Student: How does an antibody grip a site that mixes exposed hydrophobic side chains, backbone groups and charges of both signs? The target is a nonstructural protein from Microviridae sp.

Target sequence: MDTWLNQTKGSKMKKLYTVYDRKAQQYAPPFTEISDGTAIRAMQDVMKNADHPFSSYPEDYELISLADFDEQTGEIVVQKPLQVITMITLKGE

Starting Fv, heavy and light chains: VH: EVQLQQSGTVLARPGTSVKMSCKASGYTFTDYAMHWVKQRPGQGLEWIGSIDPDDGETNYKQKFKGKAKLTAVTSASTAYMEVNSLTNEDSAVYYCTRPLYTRIPGYWGQGTLVTVSA VL: DIQMTQTTSSLSASLGDRVTIGCRASQDLHDDTNWYQQKPDGAVRLLIYYDMLLASGVPSRFSGSGSGTHFSLTISNLEQEDIGTYFCHQSESSLSTFGSGTKLEIK

The predicted pose of the binder on its target:
């Protein structure tokens, strides 16, 4: 089957993410995760600290997908910044 | 509220084509891809393809390349799917669906039943 | 393609039961499994996304679990309105796929 997998090469591909701060109108330094799901879990882990800004002001923060990243070749396939989820949704509001 | 309203039931003859519609409301039509899903009677859900209504870019599952054609008319907030060269295997309910955010179908149309018979 | 397999095609249970519907992926998934309900009239809605997040308006008696290649949807305290067919789905790859479905009937 001809699939879109040729763009993201195998199970070792990573994705680049960031968090957008709506009040500051600024993107944080990017980080990598293997999938949207693991990026979301990373945000949930950060939010276990009730004093963290994502927990205190969840309406201000959005998890954003930026690119696919091949850790073996160093290739980055850039995409439009795409919202994965908001911190308000993760907090259960 | 997000709503996807699909066109009505189609009774078609083998060898003809059908074009069905999915009219979107409650959001900015060009902000999200529209996906199409096939379900044969008594069977599961099968992804057909998607269209980005902003630039018309399409993606198809391999078995549907050349069989289905996806288009969108942004001024009407409507996505379309045309299925050509109809056979009994094309008798199915066809759904349009919009992602919740980017990759997960979250909003679904009511489905369009297509029945192909002689 | 990542294939999603639901080996149980049909399941009968009584009101109030705890029901678990299973799903197996053809390769490891990383928190990208979703669950859908199709009502008898054909209406489809998202229940669970990213393995365990509850979609808006979905009762808390629905929950998702699993990791790697094995996933499940659990309905605690089964109600009449839960009649329908349940599909697992993966959104990890760009070509997302659905399981074959498990029809839930109430005795």
């Amino acid at each position: 089957m001809d699939t879109w997998l040729n763009q993201t090469k195998g199970s070792k591909m990573k994705k680049l993410y960031t968090v957008y701060d709506r009040k500051a109108q600024q993107y944080a330094p990017p980080f990598t995760e293997i999938s949207d799901g693991t990026a979301i879990r990373a945000m949930q882990d950060v939010m276990k600290n009730a004093d963290h800004p994502f927990s205190s002001y969840p309406e201000d923060y959005e998890l954003i997908s930026l690119a696919d990243f091949d850790e073996q070749t160093g290739e980055i396939v850039v995409q439009k910044p795409l919202q994965v989820i908001t911190m308000i949704t993760l907090k259960g509001e | 509220e997000v709503q996807l309203q699909q066109s009505g039931t189609v009774l078609a003859r083998p060898g003809t084509s059908v074009k069905m519609s999915c009219k979107a409301s409650g959001y900015t039509f060009t902000d999200y891809a529209m996906h199409w899903v096939k379900q044969r009677p008594g069977q599961g859900l099968e992804w057909i393809g998607s269209i980005d209504p902003d630039d018309g870019e399409t993606n198809y599952k391999q078995k549907f390349k050349g069989k289905a054609k996806l288009t969108a008319v942004t001024s009407a907030s409507t996505a379309y799917m045309e299925v050509n060269s109809l056979t009994n295997e094309d008798s199915a309910v066809y759904y349009c669906t919009r992602p919740l955010y980017t990759r997960i179908p979250g909003y679904w149309g009511q489905g369009t039943l297509v029945t192909v018979s002689a | 393609d990542i294939q999603m397999t639901q080996t149980t095609s049909s399941l009968s249970a009584s009101l109030g039961d705890r029901v678990t519907i299973g799903c197996r992926a053809s390769q490891d998934l990383h928190d990208d499994t979703n669950w859908y309900q199709q009502k008898p009239d054909g209406a489809v809605r998202l229940l669970i996304y990213y393995d365990m997040l509850l979609a808006s308006g979905v009762p808390s008696r629905f929950s998702g679990s699993g990791s790697g290649t094995h996933f499940s949807l659990t309905i605690s305290n089964l109600e009449q309105e839960d009649i329908g067919t349940y599909f697992c789905h993966q959104s990890e790859s760009s070509l997302s796929t659905f399981g074959s479905g498990t029809k839930l009937e109430i005795k």

Tutor: It has to cover the hydrophobic parts while giving buried polar groups a partner. All structures and outcomes here are model predictions, so experiments might show something different. Numbering runs sequentially along each chain.

Student: Heavy Arg103 forms a salt bridge with target Asp36 but sits near Lys15; heavy Asn59 has no steady contact. Does Arg103 to Gln, with Asn59 to Gly, raise, lower or preserve binding?

Tutor: It is predicted to lower it sharply, leaving no reliable placement on the target. Losing the salt bridge may outweigh relieving the repulsion, though Gly59 could contribute.

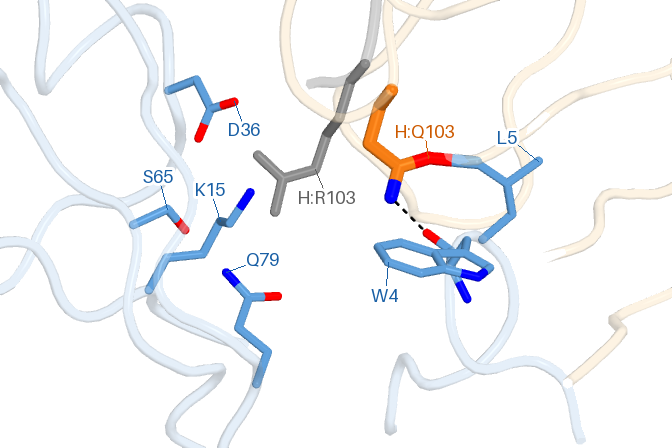
Heavy Arg103 to Gln near target Lys15 and Asp36, with the old side chain gray, the new orange and target residues blue. These views use one predicted model apiece and draw its polar contacts as dashes; the discussion ignores those that don't recur across predictions.

Student: Light Asp31 touches target Gly37 and pairs with Arg41. Should Asp31 to Trp, with heavy Asn59 to Met and Arg103 to Asp, go into affinity maturation?

Tutor: No; predicted binding collapses, again without a dependable pose. Both original salt-bridging side chains are gone, and Asp103 might repel target Asp36.

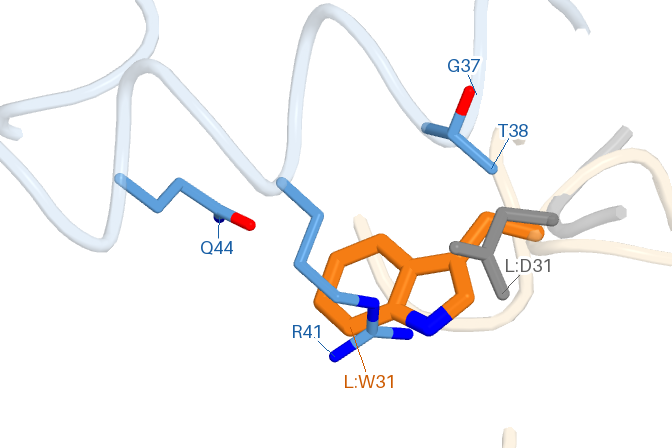
Light Asp31 to Trp, laid onto the earlier pose, near target Gly37 and Arg41.

Student: In heavy CDR3, Tyr101 lies along target Gln83, Val84 and Ile85 and hydrogen-bonds to Thr89, while Thr102 touches Leu82. With Tyr101 to Ser and Thr102 to Ala, which way would binding move?

Tutor: Upward, the prediction says, so this becomes the working design. The pose shifts, and both Ser101 and the Ala102 backbone hydrogen-bond to the target's Val84 backbone. Smaller side chains may let the loop approach that strand.

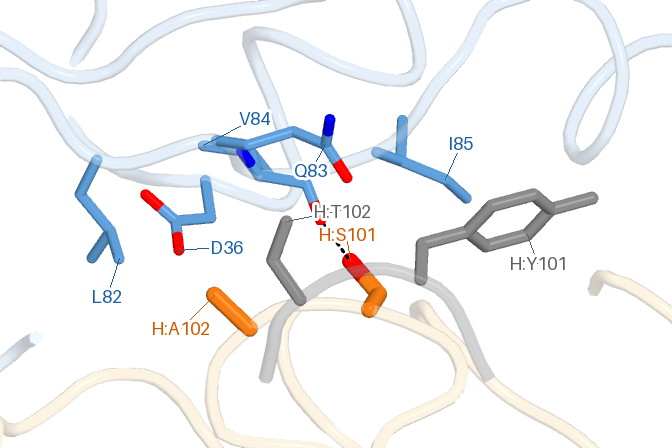
Heavy Tyr101 to Ser and Thr102 to Ala near target Leu82 to Ile85, with the old binder laid onto the new pose.

Student: Light Asp32 hydrogen-bonds to target Ser35 and the Gly37 backbone; heavy Ser50 has no steady contact. How does binding shift with Asp32 to Asn and Ser50 to Trp?

Tutor: It shifts downward in the model. Asn32 keeps those bonds and Trp50 finds no partner, but the pose moves and heavy Leu100 leaves target Thr89. The substituted residues' contacts don't explain the decline.

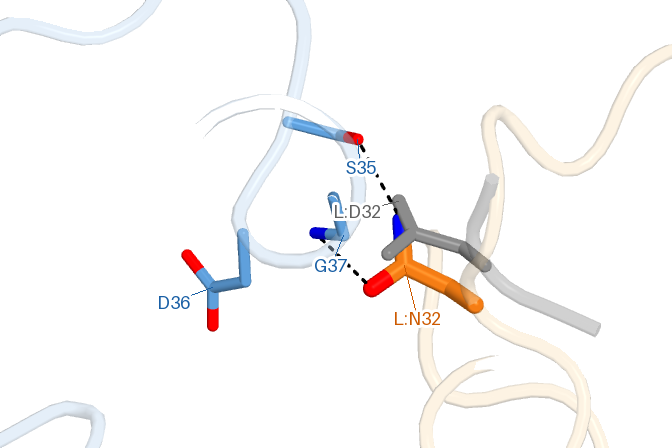
Light Asp32 to Asn beside target Ser35, Asp36 and Gly37.

Student: Heavy Ser101 bonds to target Val84 and touches Ile85; light Asp31 meets Gly37, Thr38 and Arg41. What would you anticipate from Ser101 to Tyr with Asp31 to Tyr?

Tutor: A predicted improvement, and both carry forward. Tyr101 regains its strand contacts and Thr89 bond, while Tyr31 covers Gly37, Thr38 and Arg41. In the shifted pose, heavy Ala102 bonds to target Gln83 instead, heavy Arg103 reaches Gln79, and heavy Asp52 pairs with Lys80. Broader coverage plausibly offsets Asp31's lost salt bridge.

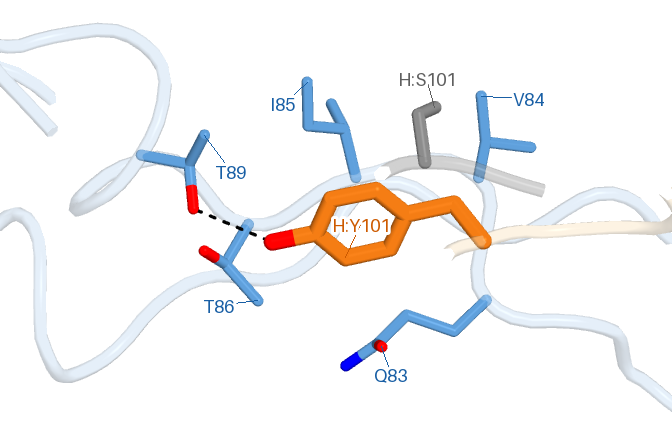
Heavy Ser101 to Tyr beside target Gln83, Val84, Ile85 and Thr89.

Student: Light Tyr50 contacts target Asp36, Ile40, Val84 and Ile85 and bonds to Val84's backbone; light Asp51 has no steady partner. Do Tyr50 to Trp and Asp51 to Ala raise or lower binding?

Tutor: They lower predicted binding severely, and no credible pose emerges. Tryptophan lacks the hydroxyl and may fit poorly between helix and strand, though Ala51 may share the blame.

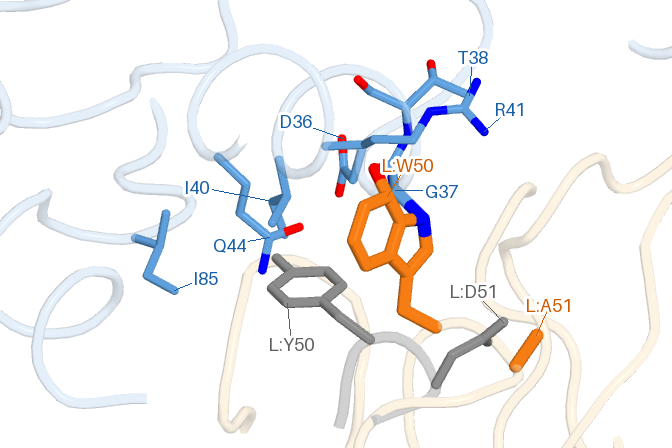
Light Tyr50 to Trp and Asp51 to Ala near target Asp36, Ile40 and Arg41.

Student: Heavy Tyr101 covers the target's strand, and light Tyr31 its helix. Should Tyr101 to His and Tyr31 to Ser go into maturation?

Tutor: No; they seem to undermine modelled binding. His101 bonds to target Gln83 rather than Thr89, and Ser31 bonds to Arg41 but leaves Thr38. The new bonds apparently don't repay the reduced coverage.

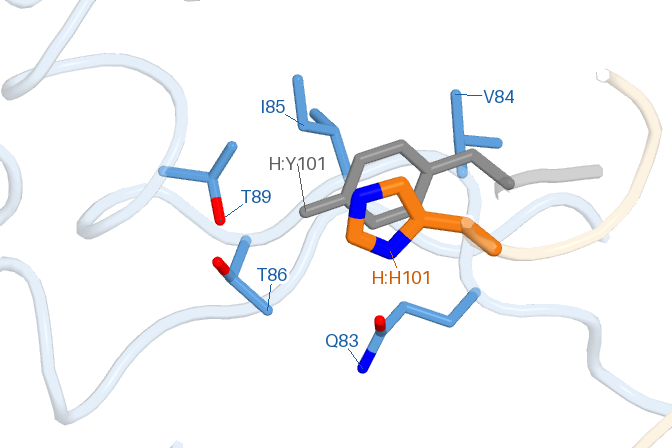
Heavy Tyr101 to His beside target Gln83, Ile85 and Thr89.

Student: Light His30 touches target Ile34 and bonds through its backbone to Ser35; light Met52 grazes Arg41, and light Ala55 has no steady contact. Where would His30 to Tyr, Met52 to Thr and Ala55 to His move binding?

Tutor: Downward, by the prediction. Tyr30 keeps those contacts and adds target Thr38, while Thr52 and His55 engage nothing steadily. The contacts offer no clear explanation.

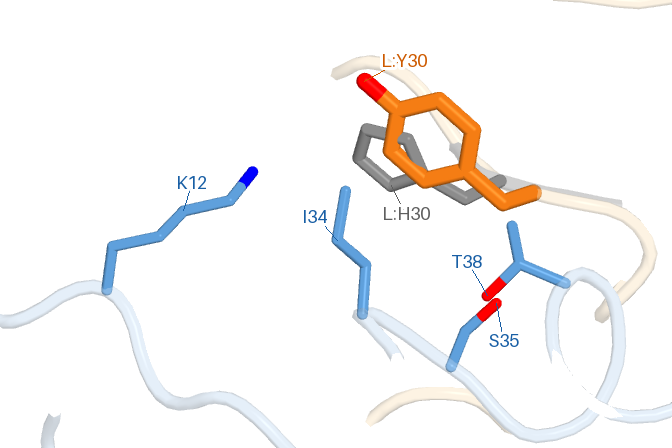
Light His30 to Tyr near target Ile34, Ser35 and Thr38.

Student: With heavy Tyr101 on the target's strand and light His30 against Ile34, how does binding shift for Tyr101 to Met and His30 to Leu?

Tutor: Far downward, as computed. Met101 keeps target Val84 and Ile85 but loses Gln83 and Thr89. Leu30 abandons Ile34 and Ser35 for the helix, so hydrophobic contact may be replacing useful hydrogen bonds.

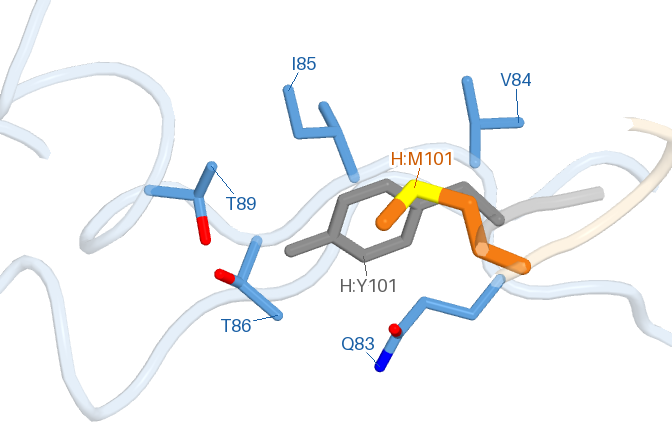
Heavy Tyr101 to Met near target Val84, Ile85 and Thr89.

Student: Heavy Asp55 pairs with target Lys80, light Tyr31 covers the helix, and light Glu92 touches Ser35. What do you anticipate from Asp55 to Ile, Tyr31 to Trp and Glu92 to Ser?

Tutor: A large predicted decline. Ile55 loses the salt bridge, Trp31 trades target Thr38 for Ile40 and Gln44, and Ser92 only brushes Lys15. Any of these changes could contribute.

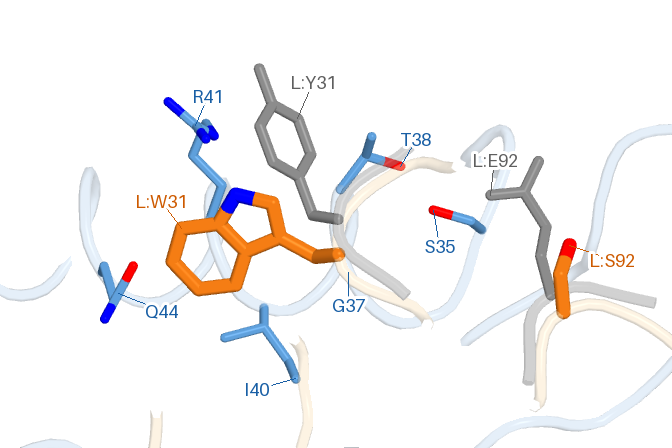
Light Tyr31 to Trp and Glu92 to Ser near target Ser35, Thr38 and Arg41.

Student: Take those same tyrosines on the strand and helix. Does heavy Tyr101 to Asn, with light Tyr31 to Leu, raise, lower or preserve binding?

Tutor: It lowers it greatly in the prediction. The pose shifts, Asn101 holds only target Val84, and Leu31 exchanges Thr38 for Ile40. A bond to Val84's backbone apparently cannot replace the coverage from both rings.

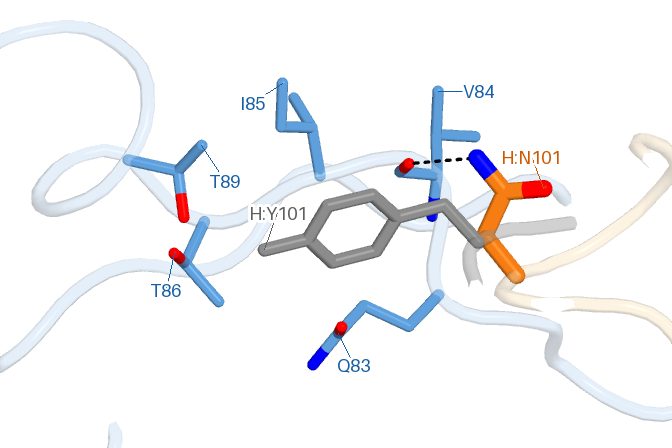
Heavy Tyr101 to Asn near target Val84, Ile85 and Thr89.

Student: Light Tyr31 spans target Gly37, Thr38 and Arg41, and light Glu92 meets Ser35. Should Tyr31 to Phe and Glu92 to Arg go into maturation?

Tutor: No; computed binding falls steeply. Phe31 retains only Gly37, while Arg92 still touches Ser35. The hydroxyl may help seat the ring, or the new positive charge may be unwelcome near target Lys15.

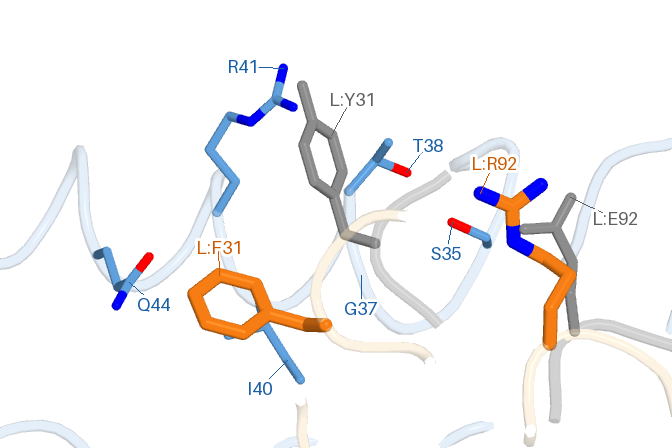
Light Tyr31 to Phe and Glu92 to Arg near target Ser35, Gly37 and Arg41.

Student: Heavy Ala102 touches target Leu82 and shares a backbone hydrogen bond with Gln83; light Ser94 has no steady contact. Which way would Ala102 to Tyr and Ser94 to Arg move binding?

Tutor: Far downward, the model suggests. Tyr102 keeps Leu82 but loses the backbone bond, and Arg94 merely grazes target Asp68. Bulk probably holds the loop off the strand.

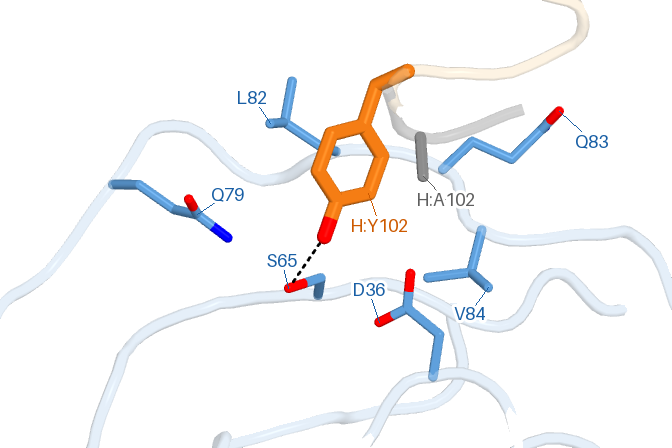
Heavy Ala102 to Tyr near target Leu82, Gln83 and Val84.

Student: Light Tyr31 covers the helix, and light framework Tyr49 skims target Ile85 and Thr89. How does binding shift with Tyr31 to Gly and Tyr49 to Asp?

Tutor: It is predicted to drop heavily. Gly31 scarcely reaches the helix, Asp49 has no lasting contact, and light Tyr50 loses target Val84. Removing both rings probably leaves too little packing.

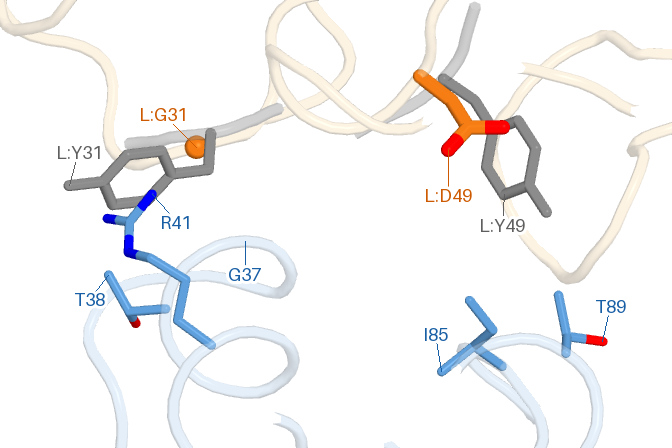
Light Tyr31 to Gly and Tyr49 to Asp near target Gly37, Arg41, Ile85 and Thr89.

Student: Heavy Asp52 pairs with target Lys80, and heavy Ala102 bonds to Gln83. What would you anticipate from Asp52 to Val and Ala102 to Val?

Tutor: A steep decline in expected binding. The salt bridge and backbone bond both disappear, though Val102 still touches target Leu82. Threonine and tyrosine also lack that bond, suggesting it needs a small side chain.

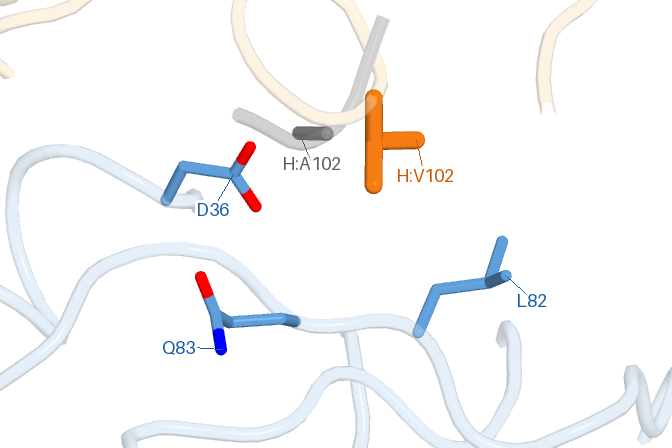
Heavy Ala102 to Val near target Leu82 and Gln83.

Student: Light Tyr50 bridges helix and strand, while light Leu53 brushes target Ile85 and Leu90. Do Tyr50 to Lys and Leu53 to Arg raise or lower binding?

Tutor: They lower predicted binding drastically, with no trustworthy pose. Positive charges probably suit this hydrophobic patch poorly, especially near target Arg41.

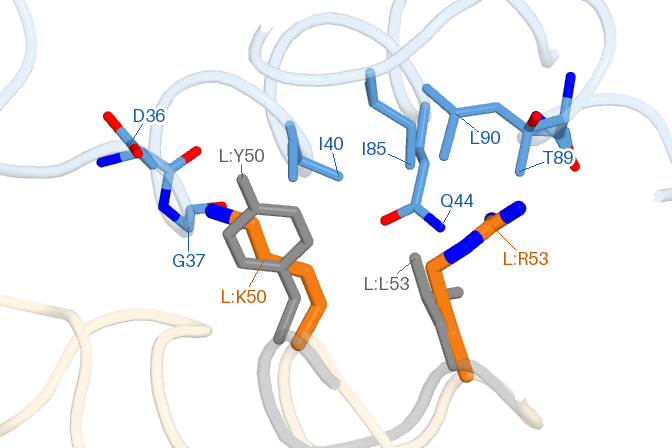
Light Tyr50 to Lys and Leu53 to Arg, laid onto the earlier pose, near target Ile40, Ile85 and Leu90.

Student: In light CDR3, Glu92 touches target Ser35, while Ser94 and Leu95 have no steady contacts. Should Glu92 to Phe, Ser94 to Lys and Leu95 to Val go into maturation?

Tutor: Yes; they seem to boost modelled binding, and all are kept. Phe92 rests against target Ile34 and Ser35, and its backbone bonds to Lys15. Lys94 just reaches Asp68, and Val95 stays unengaged. Covering Ile34 is a plausible reason, though no variant isolates it.

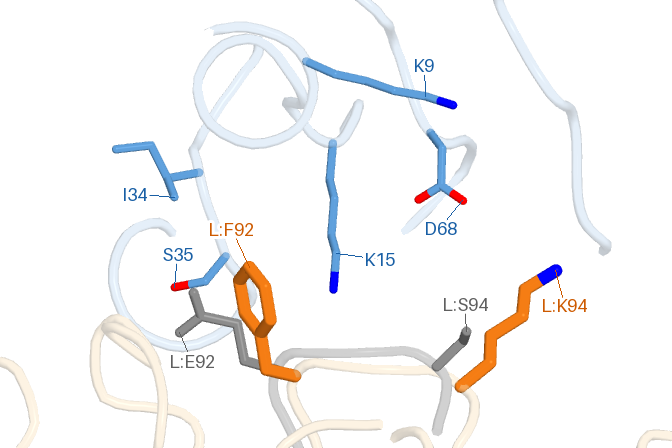
Light Glu92 to Phe and Ser94 to Lys near target Lys15, Ile34, Ser35 and Asp68.

Student: Which design is best overall?

Tutor: That last variant, predicted to bind far better than the start, with a confidently modelled interface. It carries heavy Ala102 and light Tyr31, Phe92, Lys94 and Val95.

Final sequences: VH: EVQLQQSGTVLARPGTSVKMSCKASGYTFTDYAMHWVKQRPGQGLEWIGSIDPDDGETNYKQKFKGKAKLTAVTSASTAYMEVNSLTNEDSAVYYCTRPLYARIPGYWGQGTLVTVSA VL: DIQMTQTTSSLSASLGDRVTIGCRASQDLHYDTNWYQQKPDGAVRLLIYYDMLLASGVPSRFSGSGSGTHFSLTISNLEQEDIGTYFCHQSFSKVSTFGSGTKLEIK

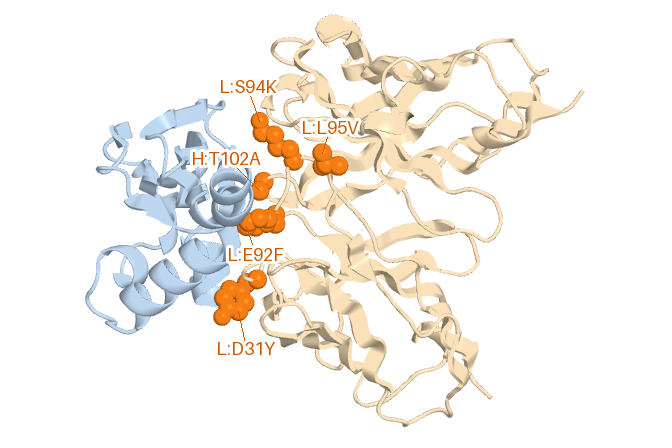
The final complex, with the target pale blue, the binder pale orange and side chains differing from the start as orange spheres.

Student: What does this target want from a binder?

Tutor: Along its Leu82 to Ile85 strand, the predictions favor heavy Tyr101 beside a small Ala102 that allows backbone hydrogen bonding, although Ser101 also serves in a shifted pose. Heavy Arg103 reaches target Gln79, and heavy Asp52 and Asp54 answer Lys80.

On the helix, they favor light Tyr31 across target Gly37, Thr38 and Arg41, with light Asp32 bonding to the backbone and light Asp51 pairing with Arg41. Light Tyr50 links helix and strand, while light His30 and Phe92 cover target Ile34 and Ser35.

They disfavor bulk at heavy 102, removing heavy Arg103 or the acids facing Lys80, replacing light Tyr31 or Tyr50 even with another aromatic, and positive charge on the hydrophobic patch. Since every variant combines substitutions, each preference remains an inference.